# Changing a minibinder against an MGMT family protein

The target is an MGMT family protein from Glutamicibacter, possibly a single domain of it.

Target sequence: MTDAAAPSQLDYVQAVYQLAQLIPPGAVLSYGDIAELLGSGGPRQVGKAMSAAPSGTPWWRVLRADGNIAEPLRPRASEHWDSEQLAQPGRRVDMKKLRWNPTPSQWEKIDILRLSLGNPKMSELDDQL

Starting binder sequence: QRLPGETFAEYFNRRFNEREYLRFLDPGSPAGKQLKRDEDEIDEILTRAAQGEPLEKIFADLQ

Nothing here is measured: all structures and effects on binding are computed predictions.

## Candidate 1

The binder receives p.Arg15Ile, p.Glu20Lys, p.Glu41Leu and p.Phe59Leu. Arg15 grazes target Glu36, Glu20 has no steady partner, Glu41 forms a salt bridge with target Arg44, and Phe59 rests on target Lys48.

The variant is predicted to lose affinity, so the starting design stays. Lys20 reaches target Met95 and Arg99, but uncharged Leu41 cannot keep the bridge. The binder also shifts, losing contacts near its N-terminus, which makes blame hard to assign.

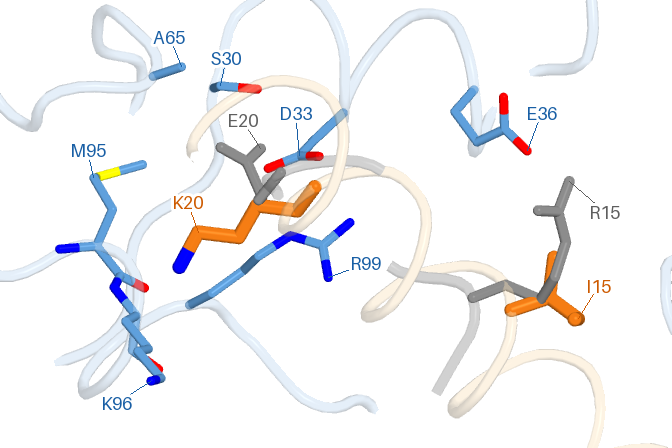
Binder changes p.Glu20Lys and p.Arg15Ile near target Glu36, Met95 and Arg99, with old side chains gray, new ones orange and target residues blue. Dashes in these pictures mark polar contacts in a single prediction; the text follows the consensus of the predictions, so the two can differ.

## Candidate 2

Helix 1 takes p.Phe12Trp and p.Phe16Asp. Phe12 lies against target Leu37, Trp107 and Met122, and Phe16 against target Asp33, Glu36, Leu37 and Arg99.

When these are modeled, the complex is essentially unaffected, and neither is kept. Trp12 spreads over Phe16's former partners and hydrogen-bonds to the backbone of target Trp100, while Asp16 only brushes target Lys96. Gain and loss may cancel.

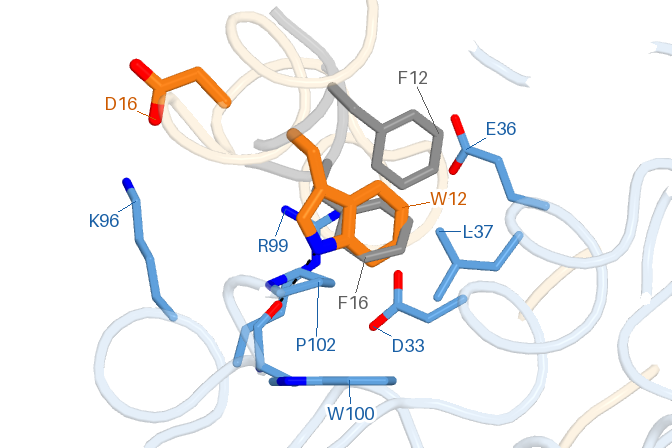
p.Phe12Trp and p.Phe16Asp near target Leu37, Arg99 and Trp100.

## Candidate 3

Here p.Phe12Trp comes with p.Arg2Ile, p.Glu18Ser and p.Leu46Phe. Arg2 pairs with target Asp126, Glu18 is free, and Leu46, in helix 3, meets target Ser51, Ala70 and Leu73.

The set is predicted to enhance affinity and becomes the best design so far. Trp12 again bonds to the target's Trp100 backbone, and Phe46 additionally reaches target Met50. Ile2 and Ser18 make no steady contact, so the larger rings are plausible contributors, though neither is isolated.

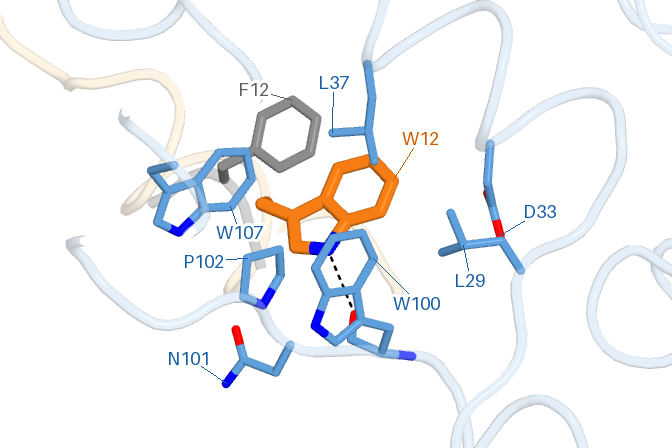
p.Phe12Trp among target Asp33, Leu37, Trp100 and Trp107.

## Candidate 4

The changes are p.Phe8Arg and p.Ile42Val. Phe8, in helix 1, touches target Glu36 and Met122; Ile42, in helix 3, touches target Tyr31, Arg44 and Gly47.

Under this pair, predicted affinity moves upward, and both are carried forward. Arg8 lies along target Trp107, Met122 and Ser123 and forms salt bridges with target Glu108 and Asp111. A long side chain with a positive tip seems to suit this greasy, acid-edged patch. Val42 gives up the Arg44 contact, and its share is unknown.

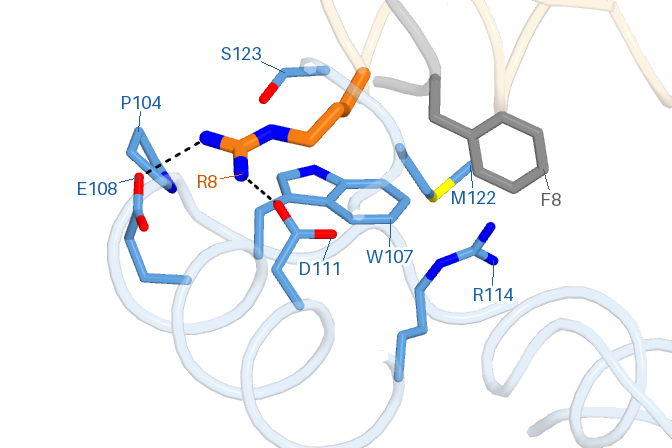
p.Phe8Arg near target Trp107, Glu108 and Asp111.

## Candidate 5

This candidate combines p.Phe16Ala, p.Asn17Lys, p.Leu35Lys and p.Leu62Ile. Phe16 covers target Asp33 and Arg99, Asn17 skims target Lys96, Leu35 rests on target Pro43, and Leu62's backbone bonds to target Arg44.

In predicted binding, the advantage goes to the best design so far. Ala16 scarcely reaches Arg99, Lys17 has no steady partner, and Lys35 moves to target Ala65, while Ile62 keeps the backbone bond. Lost packing at 16 and 35 may be the cost.

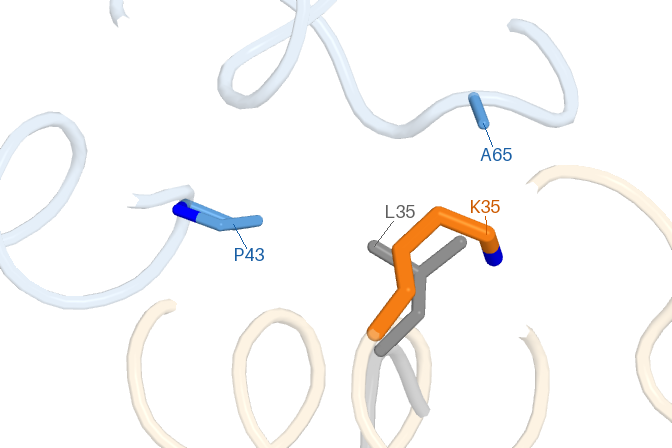
p.Leu35Lys beside target Pro43 and Ala65.

## Candidate 6

Next come p.Leu3Arg, p.Trp12Leu, p.Phe16Asn and p.Phe46Gln. Leu3 is free, while Trp12, Phe16 and Phe46 press their rings against the target around Leu37, Arg99 and Leu73, respectively.

The variant is expected to lose much affinity and is dropped. Leu12 retains only target Trp107, Asn16 makes glancing contacts, and Gln46 exchanges target Met50 and Ser51 for a hydrogen bond to target Tyr31. That bond probably cannot repay so much lost aromatic surface.

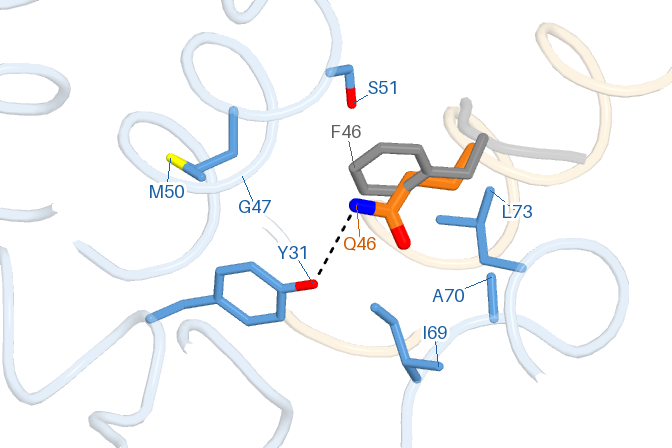
p.Phe46Gln near target Tyr31, Met50 and Leu73.

## Candidate 7

The binder takes p.Arg8Ala, p.Arg15Glu, p.Glu39His and p.Phe46Leu. Arg8 bridges to target Glu108 and Asp111, Arg15 to target Asp33 and Glu36, and Glu39 to target Arg64; Phe46 reaches target Met50.

The modeled complex is strongly destabilized, and nothing is kept. Ala8 and His39 lose their salt bridges, and Leu46 loses Met50. Glu15 pairs with target Arg99 but faces the two acids Arg15 attracted. Poorer charge matching is a likely cause.

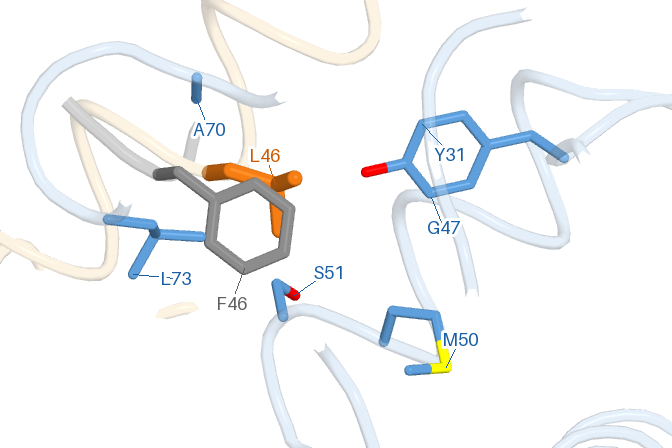
p.Phe46Leu near target Tyr31, Met50 and Leu73.

## Candidate 8

The changes are p.Leu3Ala, p.Pro4Leu, p.Asn13Ser and p.Leu25Glu. Leu3 and Pro4 sit free in a loop; Asn13 grazes target Asn101, and Leu25 target Ala65.

They are predicted to reduce affinity sharply and are discarded. Ser13 hydrogen-bonds to Asn101, but the binder shifts and its Arg8 leaves target Trp107, Glu108 and Asp111. Peripheral residues, perhaps the rigid proline, may help position helix 1.

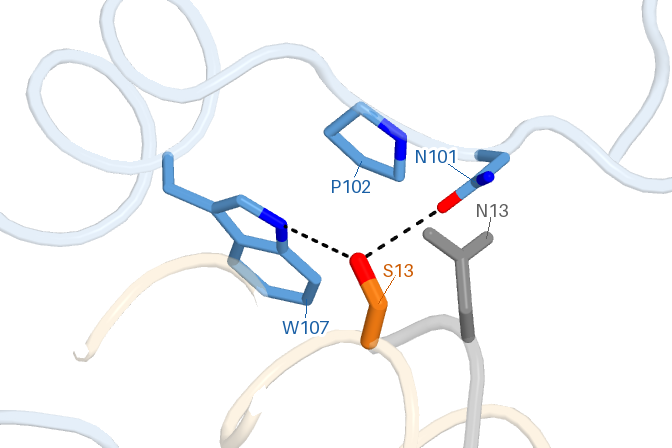
p.Asn13Ser near target Asn101 and Trp107, with the old binder laid onto the new pose.

## Candidate 9

This pair is p.Glu6Arg and p.Leu35Ile. Glu6 has no steady partner, and Leu35 leans on target Pro43.

Computed affinity moves downward, so neither stays. Arg6 only skims target Leu125 and Asp126, and Ile35 leaves Pro43. Binder Arg8 also loses its bridges to target Glu108 and Asp111, which may matter more than either local change.

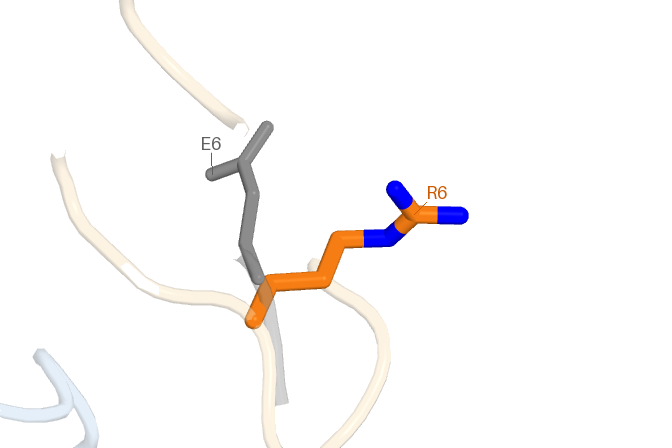
p.Glu6Arg, with no target residue close enough to draw.

## Candidate 10

Here the changes are p.Ile2Lys, p.Arg8Tyr, p.Phe24Tyr and p.Leu25Arg. Ile2 brushes target Met122, Arg8 holds target Glu108 and Asp111, Phe24 is free, and Leu25 brushes target Ala65.

The predicted advantage stays with the best design so far. Lys2 meets target Asp126, and Arg25 settles on Ala65. Tyr8 keeps the packing and bonds to the backbone of target Ser123, but lacks the salt bridges, suggesting that charge matters there.

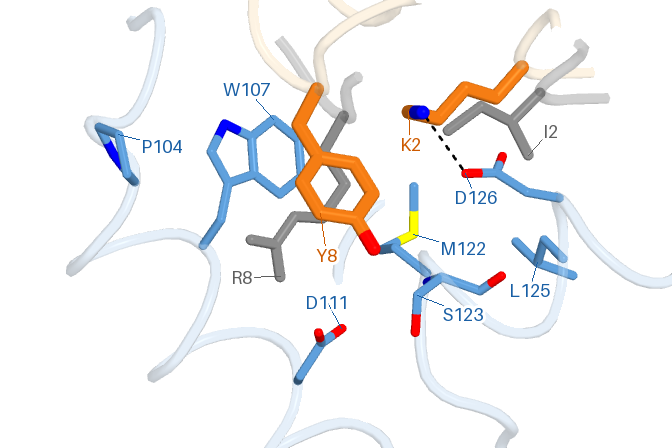
p.Arg8Tyr and p.Ile2Lys near target Trp107, Ser123 and Asp126.

## Candidate 11

Helix 3 receives p.Asp38Asn and p.Phe46Arg. Asp38 lies against target Arg44, and Phe46 among target Met50, Ser51, Ala70 and Leu73.

The variant is predicted to lose much affinity and is set aside. Its placement on the target is too uncertain to read contacts from. Burying a charge in Phe46's mostly nonpolar site is a plausible problem, but remains a guess.

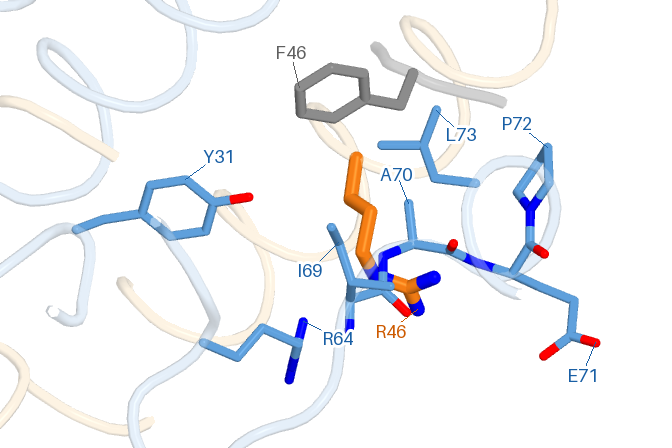
p.Phe46Arg near target Tyr31, Ala70 and Leu73, with the variant laid onto the earlier design's pose.

## Candidate 12

This candidate makes p.Trp12Val and p.Leu35Trp. Trp12 spans target Asp33, Glu36, Leu37, Arg99, Trp100 and Trp107; Leu35 touches target Pro43.

In the model the complex is greatly destabilized, and both are dropped. Trp35 adds target Gly32, but the binder shifts, with Val12 now against target Trp107, Met122 and Ser123. Like leucine, valine appears too small to anchor helix 1.

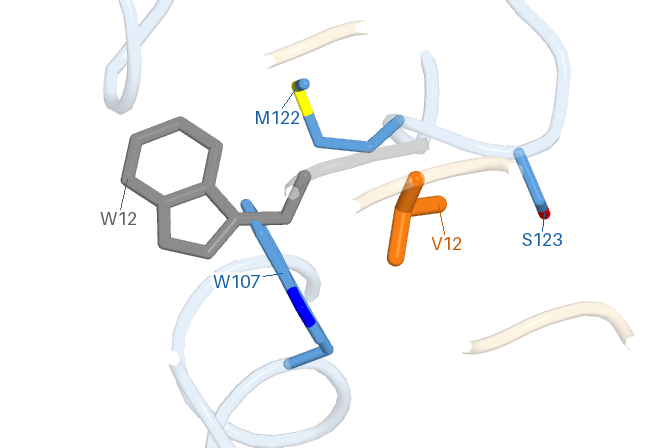
p.Trp12Val near target Trp107, Met122 and Ser123, with the old binder laid onto the new pose.

## Candidate 13

The changes are p.Arg8Leu and p.Glu39Leu. Arg8 pairs with target Glu108 and Asp111, while Glu39 pairs with target Arg64 and bonds to the backbone of target Ala65.

A steep reduction in affinity is predicted, so neither is retained. Leu8 still touches target Trp107 and Met122, and Leu39 touches Arg64, but their polar interactions vanish. Packing alone seems insufficient.

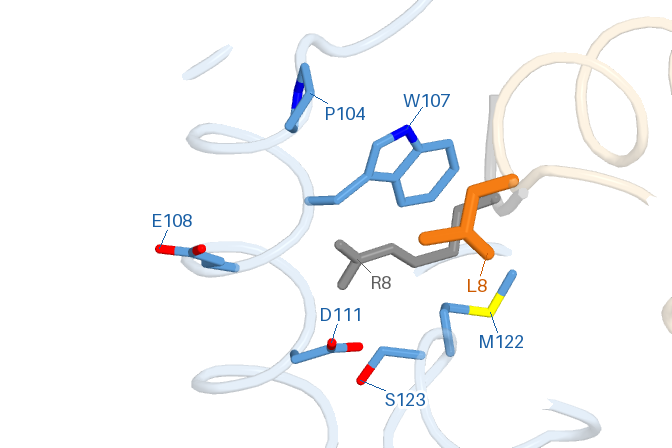
p.Arg8Leu near target Trp107, Glu108 and Asp111.

## Candidate 14

Next are p.Glu39Gly and p.Gln63Asp. Glu39 grips target Arg64 and Ala65, and the terminal Gln63 grazes target Arg44.

Predicted affinity falls a long way, and the pair is dropped. Asp63 gains a salt bridge with target Lys48, but Gly39 keeps only a backbone bond to Arg64. The lost carboxylate probably outweighs the new one, and glycine may also loosen helix 3.

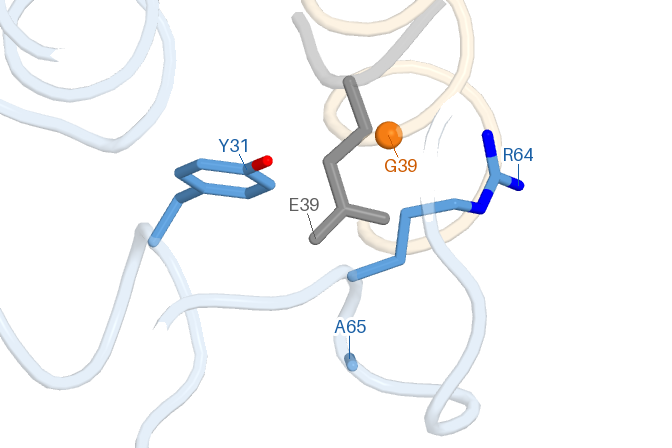
p.Glu39Gly beside target Arg64 and Ala65.

## Candidate 15

The binder takes p.Phe16Asn and p.Leu25Trp. Phe16 lies on target Asp33 and Arg99, and Leu25 just reaches target Ala65.

Modeled binding favors the best design so far, which stays. Trp25 rests on Ala65, while Asn16 keeps only Arg99, and binder Arg15 loses its bridge to target Glu36. Neutral asparagine may offer too little in exchange for the ring.

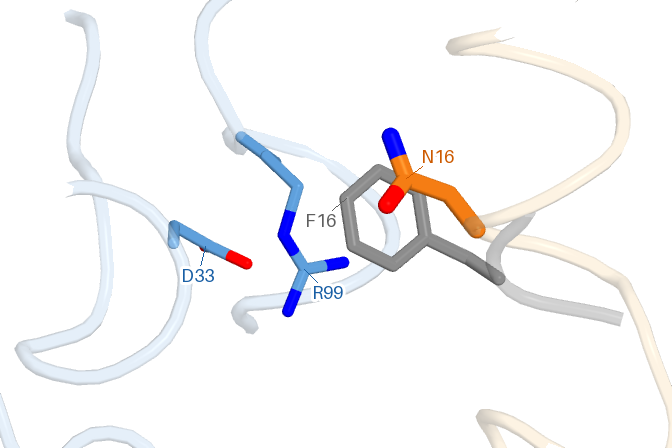
p.Phe16Asn beside target Asp33 and Arg99.

## Candidate 16

This set is p.Arg8Ser, p.Arg15Lys, p.Asp38Glu and p.Glu39Trp. Arg8 and Arg15 bridge to target acids, Asp38 touches target Arg44, and Glu39 bridges to target Arg64.

The variant is expected to lose affinity heavily and is discarded. Lys15 preserves its bridges, and Glu38 moves to target Pro43. Ser8 and Trp39 both forfeit their charge pairs, the likeliest explanation.

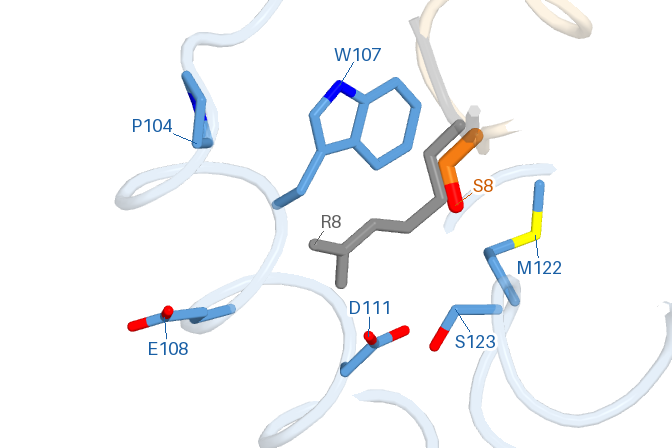
p.Arg8Ser near target Trp107, Glu108 and Asp111.

## Candidate 17

Here we have p.Leu3Ala, p.Asn17His, p.Asp43Glu and p.Ile45Gln. Leu3 is free, Asn17 skims target Lys96, Asp43 pairs with target Arg64, and Ile45 rests on target Lys48.

The modeled complex is severely destabilized, and none is kept. Glu43 retains the bridge, but its longer side chain approaches target Glu71, a possible repulsion. Gln45 still touches Lys48, though binder Phe59 no longer does, hinting at disturbed packing nearby.

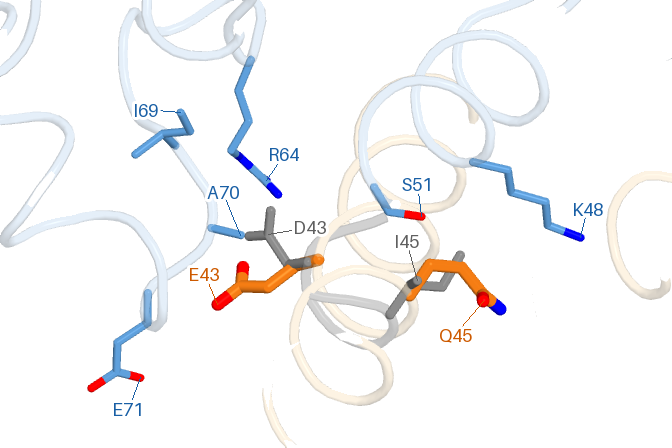
p.Asp43Glu and p.Ile45Gln near target Lys48, Arg64 and Glu71.

## Candidate 18

The changes are p.Phe16Asp and p.Phe24Tyr. Phe16 covers target Asp33 and Arg99, while Phe24 has no steady partner.

The pair is predicted to enhance affinity and is carried forward. Asp16 forms a salt bridge with Arg99, binder Asn17 bonds to target Lys96, and Tyr24 only brushes target Gly32 and Pro43. The bridge may supply what alanine and asparagine could not. It was absent in candidate 2, however, so context seems to matter, and Tyr24 may contribute.

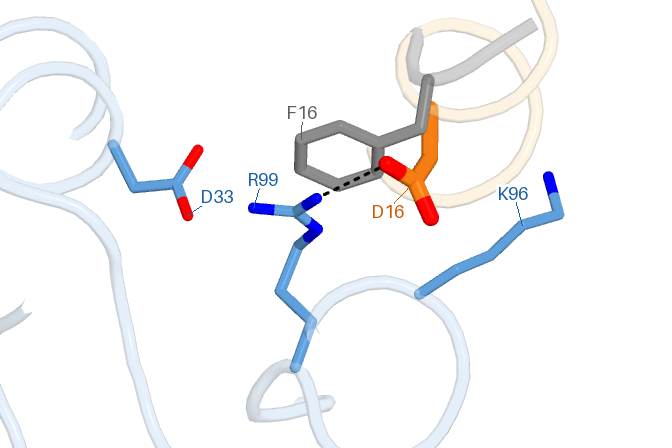
p.Phe16Asp near target Asp33, Lys96 and Arg99.

## Candidate 19

This candidate combines p.Ile2Met, p.Arg8Val, p.Tyr21Gln and p.Ala50Val. Ile2 touches target Met122 and Ser123, and Arg8 now bridges to target Asp111, Asp126 and Asp127. Tyr21 bonds to target Arg99, and Ala50 meets target Pro72.

Predicted affinity moves downward, and the changes are dropped. Val50 keeps Pro72, but Met2 makes only faint contact, Val8 packs without salt bridges, and Gln21 lets go of Arg99. The polar losses probably dominate.

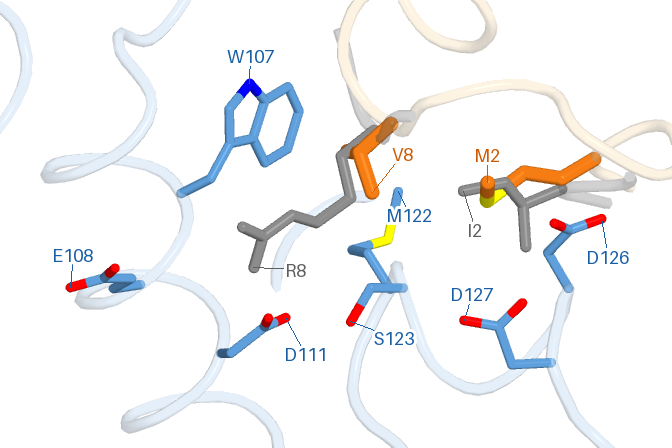
p.Arg8Val and p.Ile2Met near target Asp111, Met122 and Asp126.

## What the target wants

The best design overall is candidate 18, which builds on candidates 3 and 4 and is predicted, with a confidently modeled interface, to bind far better than the start.

Final binder sequence: QILPGETRAEYWNRRDNSREYLRYLDPGSPAGKQLKRDEDEVDEIFTRAAQGEPLEKIFADLQ

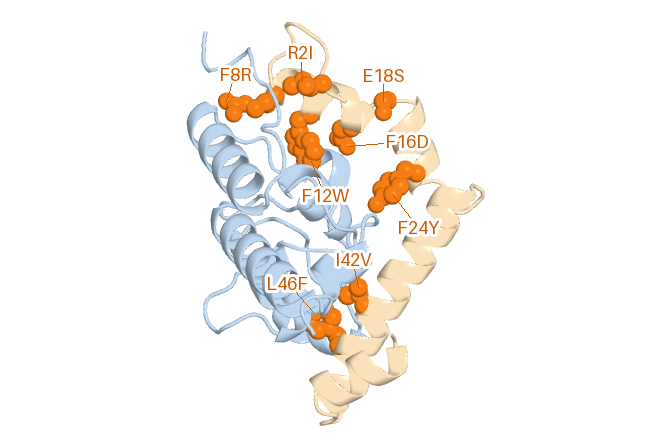
The final complex, with the target pale blue, the binder pale orange and side chains that differ from the start as orange spheres.

The predictions favor large aromatic anchors on the binder: tryptophan at 12, against target Leu37 and Trp107 and bonded to the Trp100 backbone, and phenylalanine at 46, against target Met50, Ala70 and Leu73.

Around these, they favor matched charges. Binder position 8 suits arginine, reaching past target Trp107 to the acids around Asp111, and position 15 suits a positive charge facing target Asp33 and Glu36. Binder Asp16 pairs with target Arg99, Glu41 with target Arg44, and Glu39 and Asp43 with target Arg64.

Since changes always came in groups, these assignments are inferences. The predictions argue against shrinking either anchor, putting a polar residue at 46, neutralizing 8 or 39, reversing the charge at 15, or lengthening 43 toward target Glu71.